Client: Which surface of the target does the binder cover?

Consultant: The target is a cupin type-2 domain-containing protein from Chloroflexota, possibly just one domain of it. The binder, a nanobody, covers a patch of strands and loops, including the C-terminal tail, using all three CDRs and part of its framework.

Client: These are the starting sequences, each numbered sequentially rather than by an antibody scheme.

Target: MPIIKKTDILNDDSSGNIIKSLARGELGATNLTVSEITVPPGNAVNVHIHPGHEECMIILNGKFKSLMGDKTEMVESGDIIIAPDGVPHGLENISNNNATFIAIFPTIDVQREWV

Nanobody: QVQLQESGGGLVQAGGSLRLSCAASGSNIENHYIGWYRQAPGKEREFVAGILRSGRTSYADSVKGRFTISRDNAKNTVYLQMNSLKPEDTAVYYCAVYVAQRPSSSSSVPWADIYWGQGTQVTVSS

A model of the two together, with the target as the first chain:
């Protein structure tokens, strides 16, 4: 029975953003990947595509400039973005503070290609 | 700079087929994500299909099984084969190329530029 304790959460800051793996296959998930991403001021999750599955992003803190397909929009805490299979998307932190979102994928085998 | 020109639109009866072309100049299409979008009268533009740099393809649910995106790198052209057309497919179809920006460590410029064709009208009569 997988209960993931906060002390077991691993950070990955190799991309310039801080990525916490909250749920994934190695932690006992079978159909979900969940990450918490903190984006420092001026940083971005660059425009990319998830071939074969969608992504749901829940904005927890701060503000982002969002690209979703052909549309650019500002998003803030409490907003939700659903990026469909094959649709380019990205998030840029245009503020002076860290901004954070939860990324949810309906698979343990996340697919990603950058533009 | 990248320029795109769509062709192949027209009037077709429901159940029919059309093949759209998107000819590119100013860059090689194999180096970029290329998408097809469509805009019906009174509606927002919506994603239809995409072909990734790797050659993988993706489709909106409304067109899966009926539409096929492909590319011919030698002709620098992307195609949208549209089969089993429905009146709901009536729209102006646009191709779009996404071109990554070179990020600098000290600045945040647009992370991708989107270049659009002029569009081609597809009309599906019932």

Consultant: All structures and binding effects here are model predictions, so experiments might show otherwise. Every swap is in the binder, and each candidate is compared with the best design so far, the reference.

Client: What do Y33H in CDR1 and S108R in CDR3 do?

Consultant: They bring a large predicted loss. Y33 lies against target I49 and P88 and hydrogen-bonds to the G86 backbone. The shorter histidine keeps I49 but shifts toward target W114 and V115. R108 gains a salt bridge to target E92, apparently too little to compensate.

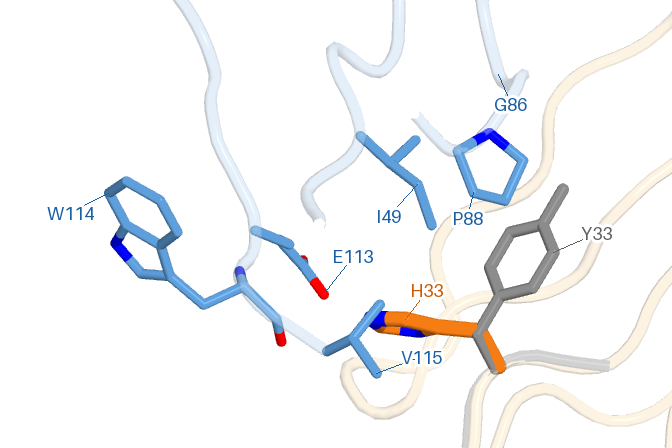
Y33H near target I49, G86, P88 and W114, with the old side chain gray, the new one orange and target residues blue. Here and below, any dashes link polar atoms that lie close in one sampled model; the text follows the consensus of the predictions, so the two can differ.

Client: And Y98N with W111F, both in CDR3?

Consultant: Computed binding goes far down, with no reliable bound arrangement. In the reference, Y98 hydrogen-bonds to the target's G69 backbone and rests on P88, while W111 spreads across target V47, K65, L67, L91 and E92. Both replacements are smaller and may leave those surfaces poorly filled.

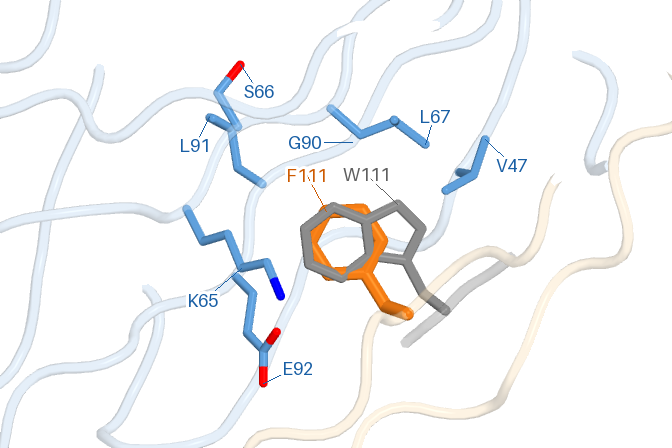
W111F beside target V47, K65, L67 and L91.

Client: How about L52N and R56K in CDR2, plus S108R?

Consultant: This candidate ranks worse. N52 trades leucine's contact with target P51 for a hydrogen bond to E113, while binder S54 loses its own bond there. K56 only grazes P51 and lacks arginine's bond to target Q111. R108 settles against target G42. Weaker coverage of P51 could contribute.

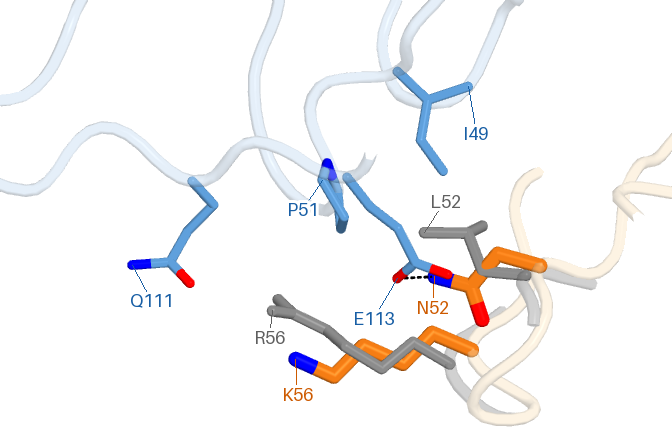
L52N and R56K near target I49, P51, Q111 and E113.

Client: What about Y33F, with R53I and R56Y in CDR2?

Consultant: Predicted binding is sharply reduced. F33 still meets target I49 and P88 but has no hydroxyl for the G86 backbone. I53 makes a backbone bond to target E113, and Y56 exchanges the bond to target Q111 for bonds to G52 and D85, which binder S58 lets go. The new bonds seem not to offset the losses.

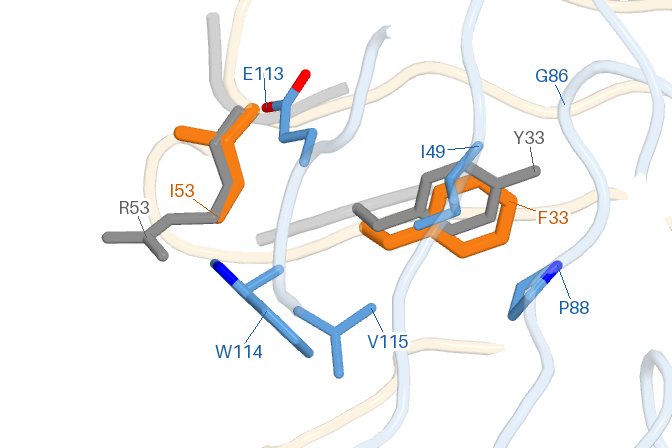
Y33F and R53I near target I49, G86, P88 and E113.

Client: Suppose the swaps are L52I, S54Y and Y98K?

Consultant: The combination is predicted to be very harmful, and its placement is uncertain. Tyrosine may be too bulky where S54 bonds to target E113, isoleucine branches differently from L52, and lysine offers no ring for target P88.

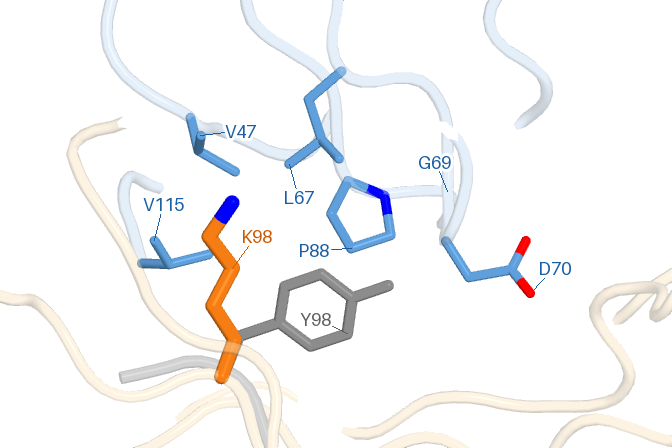
Y98K, overlaid on the reference's pose, near target G69, D70 and P88.

Client: What happens with P110T and A112V in CDR3?

Consultant: They give a predicted gain and become the reference. P110 has no lasting target contact, whereas T110 forms a backbone hydrogen bond to target N46; unlike proline, threonine has a backbone NH to offer. V112 keeps alanine's contact with target V47 and also reaches V115, which binder Y98 leaves. Either swap could be responsible.

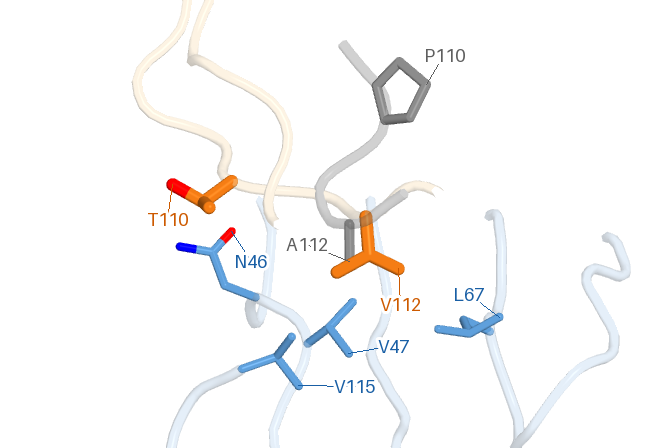
P110T and A112V beside target N46, V47 and V115.

Client: On that reference, how do S54A, S58L and Y98P fare?

Consultant: They rank far worse, without a dependable docked structure. The swaps remove the hydroxyls that binder S54, S58 and Y98 direct at target E113, D85 and G69 respectively. Proline may also distort the base of CDR3.

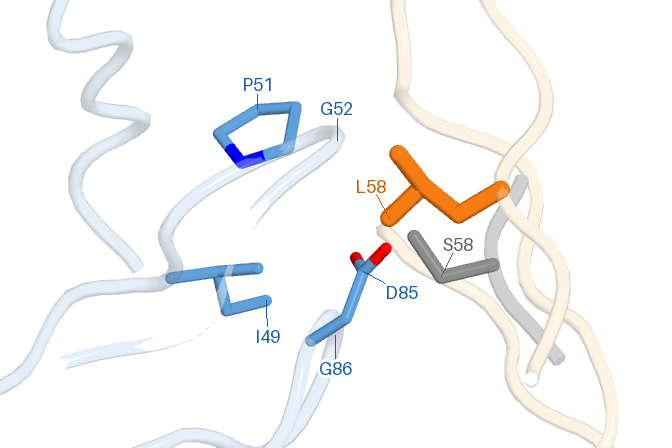
S58L near target P51, D85 and G86.

Client: And R53P, V109G and V112P?

Consultant: Computed binding drops steeply. P53 loses arginine's hydrogen bond to the target's W114 backbone. In CDR3, V109 covers target N43, A44 and E92, whereas glycine merely brushes N46. P112 retains target V47 but not V115. Lost contacts and altered loop shapes are both plausible causes.

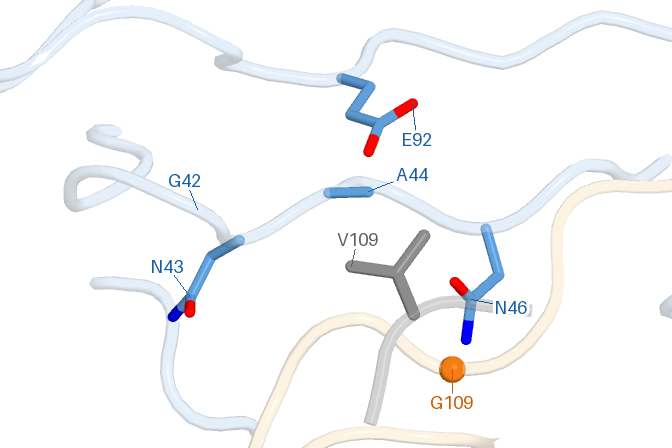
V109G near target N43, A44, N46 and E92.

Client: What does R56Y do alongside Y98I?

Consultant: The result is a large predicted loss, with no trustworthy binding mode. R56 normally leans on target P51, and tyrosine manages that in the earlier R56Y candidate. Suspicion therefore falls on I98, which cannot reproduce tyrosine's side-chain bond to target G69.

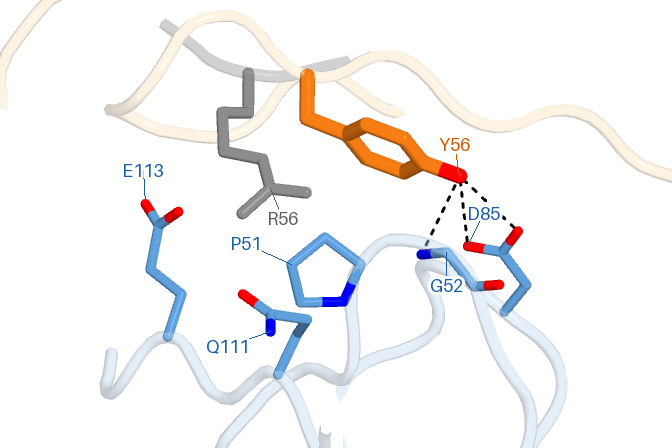
R56Y near target P51, D85 and E113.

Client: How do L52F, Y98H and T110D compare?

Consultant: Predicted binding is greatly reduced, and the complex is unresolved. Phenylalanine may crowd leucine's place among target I49, P51 and E113. Histidine may fall short of target G69, and aspartate introduces a charge beside target N46.

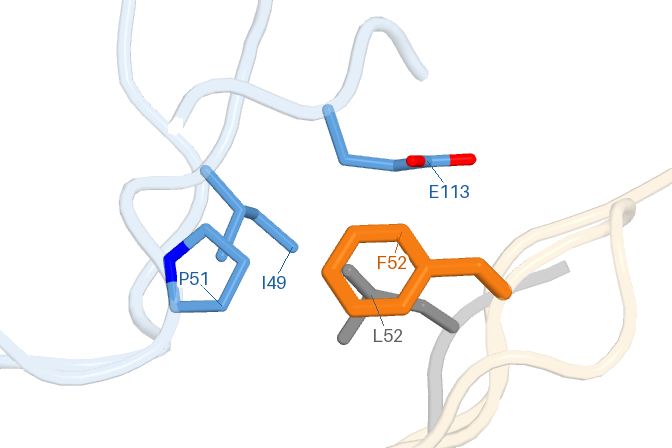
L52F among target I49, P51 and E113.

Client: What about S54F with Y98M?

Consultant: This pair ranks much worse, again with no convincing placement. Both swaps replace hydroxyl-bearing side chains with nonpolar ones, presumably sacrificing the bonds to target E113 and G69.

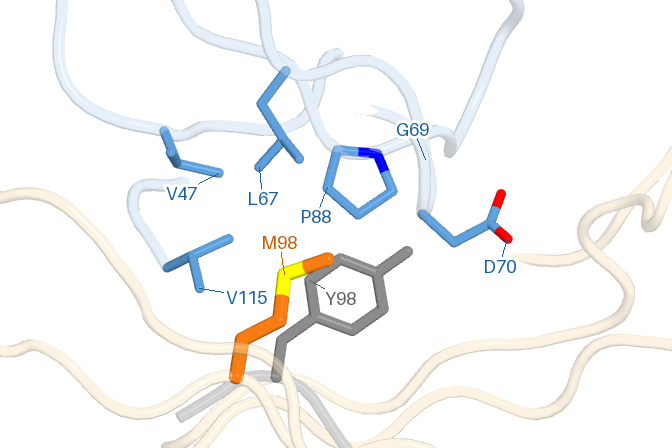
Y98M near target G69, P88 and V115.

Client: And R53S and S54D, with I114V in CDR3?

Consultant: Together they are predicted to be strongly harmful. D54 puts a negative charge beside target E113, where serine supplies a hydrogen bond, so repulsion is likely. S53 gives up the bond to target W114, and V114 loses isoleucine's faint contact with target L67, G69 and D70.

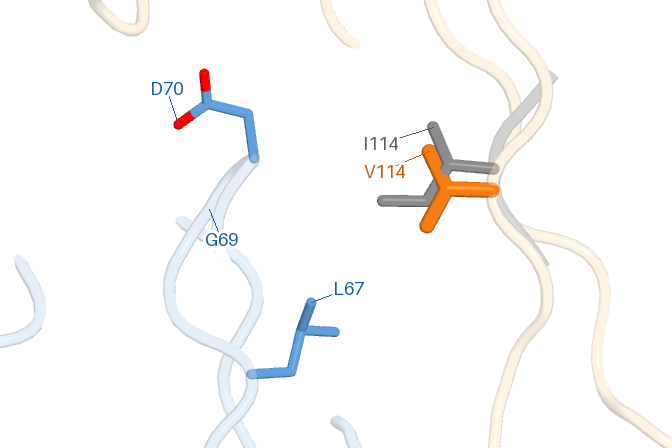
I114V near target L67, G69 and D70.

Client: What comes of Y98W and S108N?

Consultant: Computed binding goes down heavily. Yet W98 preserves tyrosine's contacts with target G69 and P88, and N108 turns a glancing contact with target N46 into a backbone bond. Elsewhere, binder W111 loses target G90 and L91, and binder Y37 loses D70. The larger ring may unsettle its neighbours.

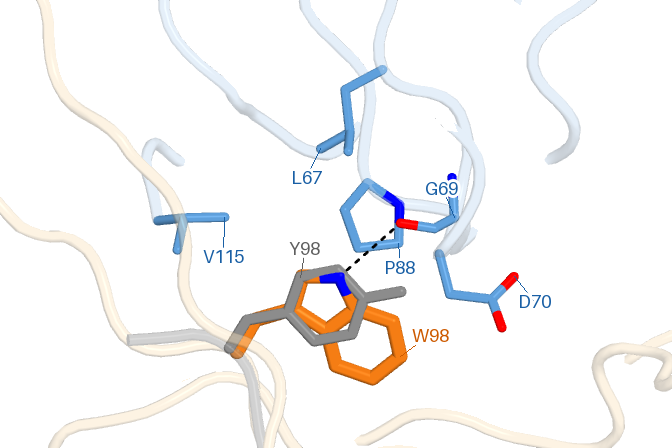
Y98W beside target G69, D70 and P88.

Client: How about L52M, R53Y and I114T?

Consultant: They rank far worse, and no pose is credible. The swaps put at risk L52's fit against target I49 and P51, R53's bond to target W114, and I114's slight touch near target D70. The contacts cannot say which matters.

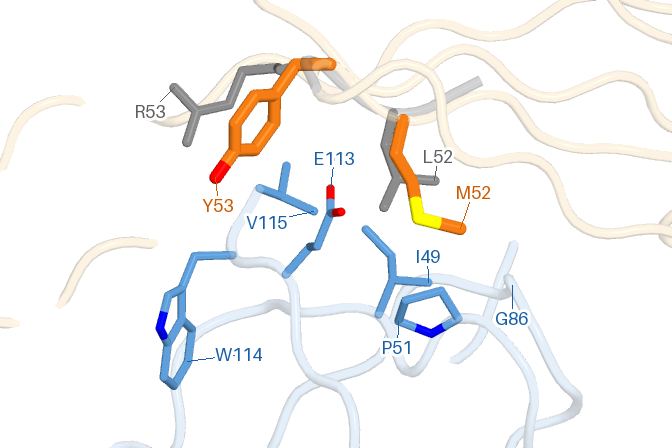
L52M and R53Y near target I49, P51, E113 and W114.

Client: What if Y33F comes with S58N?

Consultant: That is a large predicted loss. F33 keeps target I49 and P88 and adds V115, but lacks the bond to G86. N58 sits against target G86 without serine's bond to D85. Every position 33 swap removes the G86 bond and ranks much worse, which suggests the hydroxyl matters, though none comes alone.

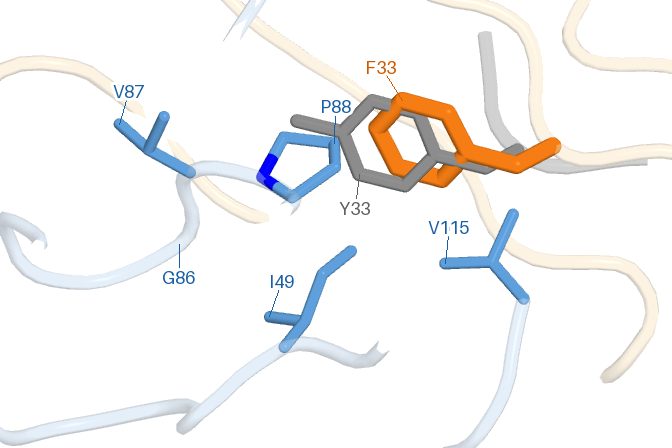
Y33F beside target I49, G86, P88 and V115.

Client: And L52N, with Q101I and P103L in CDR3?

Consultant: Predicted binding is improved, making this the reference. N52 keeps target I49, gives up P51 and hydrogen-bonds to E113. L103 reaches target E92, where proline has no steady contact, and position 101 still has no stable partner. Binder S58 switches its bond from target D85 to G86, and binder S108 bonds to N46. L52N also appears in a candidate that ranks worse, so its effect may depend on the accompanying swaps.

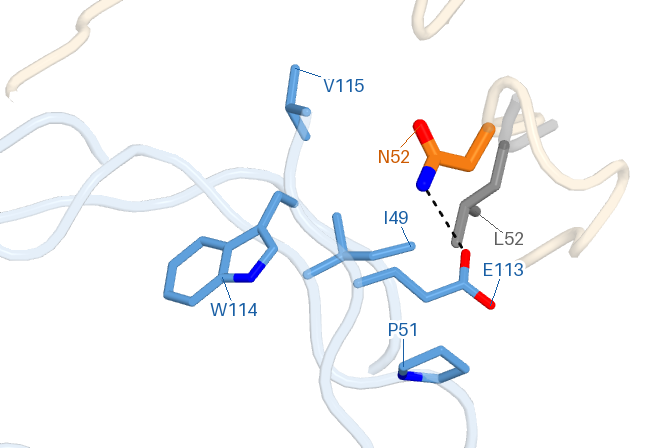
L52N near target I49, P51 and E113.

Client: Which design is best overall?

Consultant: This one, carrying L52N, Q101I, P103L, P110T and A112V. It ranks better than the start, and its interface is predicted with confidence.

Final sequence: QVQLQESGGGLVQAGGSLRLSCAASGSNIENHYIGWYRQAPGKEREFVAGINRSGRTSYADSVKGRFTISRDNAKNTVYLQMNSLKPEDTAVYYCAVYVAIRLSSSSSVTWVDIYWGQGTQVTVSS

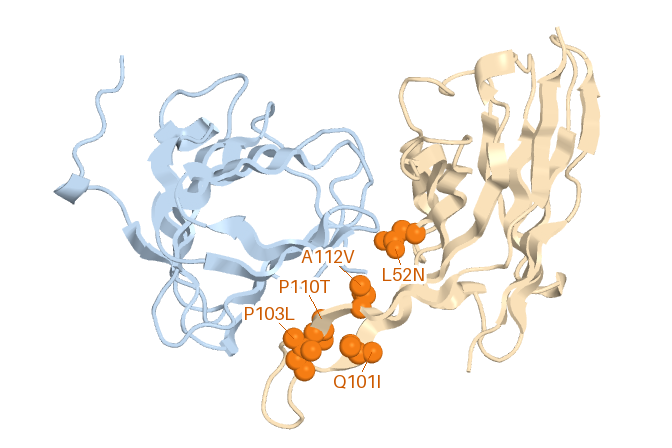
The final complex, with the target pale blue, the binder pale orange and side chains that differ from the start as orange spheres.

Client: So what does this target want from a binder?

Consultant: The predictions favor aromatic anchors with polar tips. Binder Y33 and Y98 both rest on target P88 while bonding to the backbones of G86 and G69 respectively, and binder W111 covers the patch around target V47, L67 and L91.

Target E113 suits hydrogen-bond donors and positive charge, supplied by binder N52, S54 and R56. Binder R53 and S58 bond to the backbones of target W114 and G86. In CDR3, the predictions favor T110 bonding to target N46, with aliphatic L103, V109 and V112 against target E92, N43 and V47. Framework R45 and E44 form salt bridges with target D70 and K71.

They disfavor replacing either tyrosine anchor, putting an acid or bulky ring at binder position 54, and stripping away the side chain of V109. Because swaps always come in groups, each single-position preference remains an inference.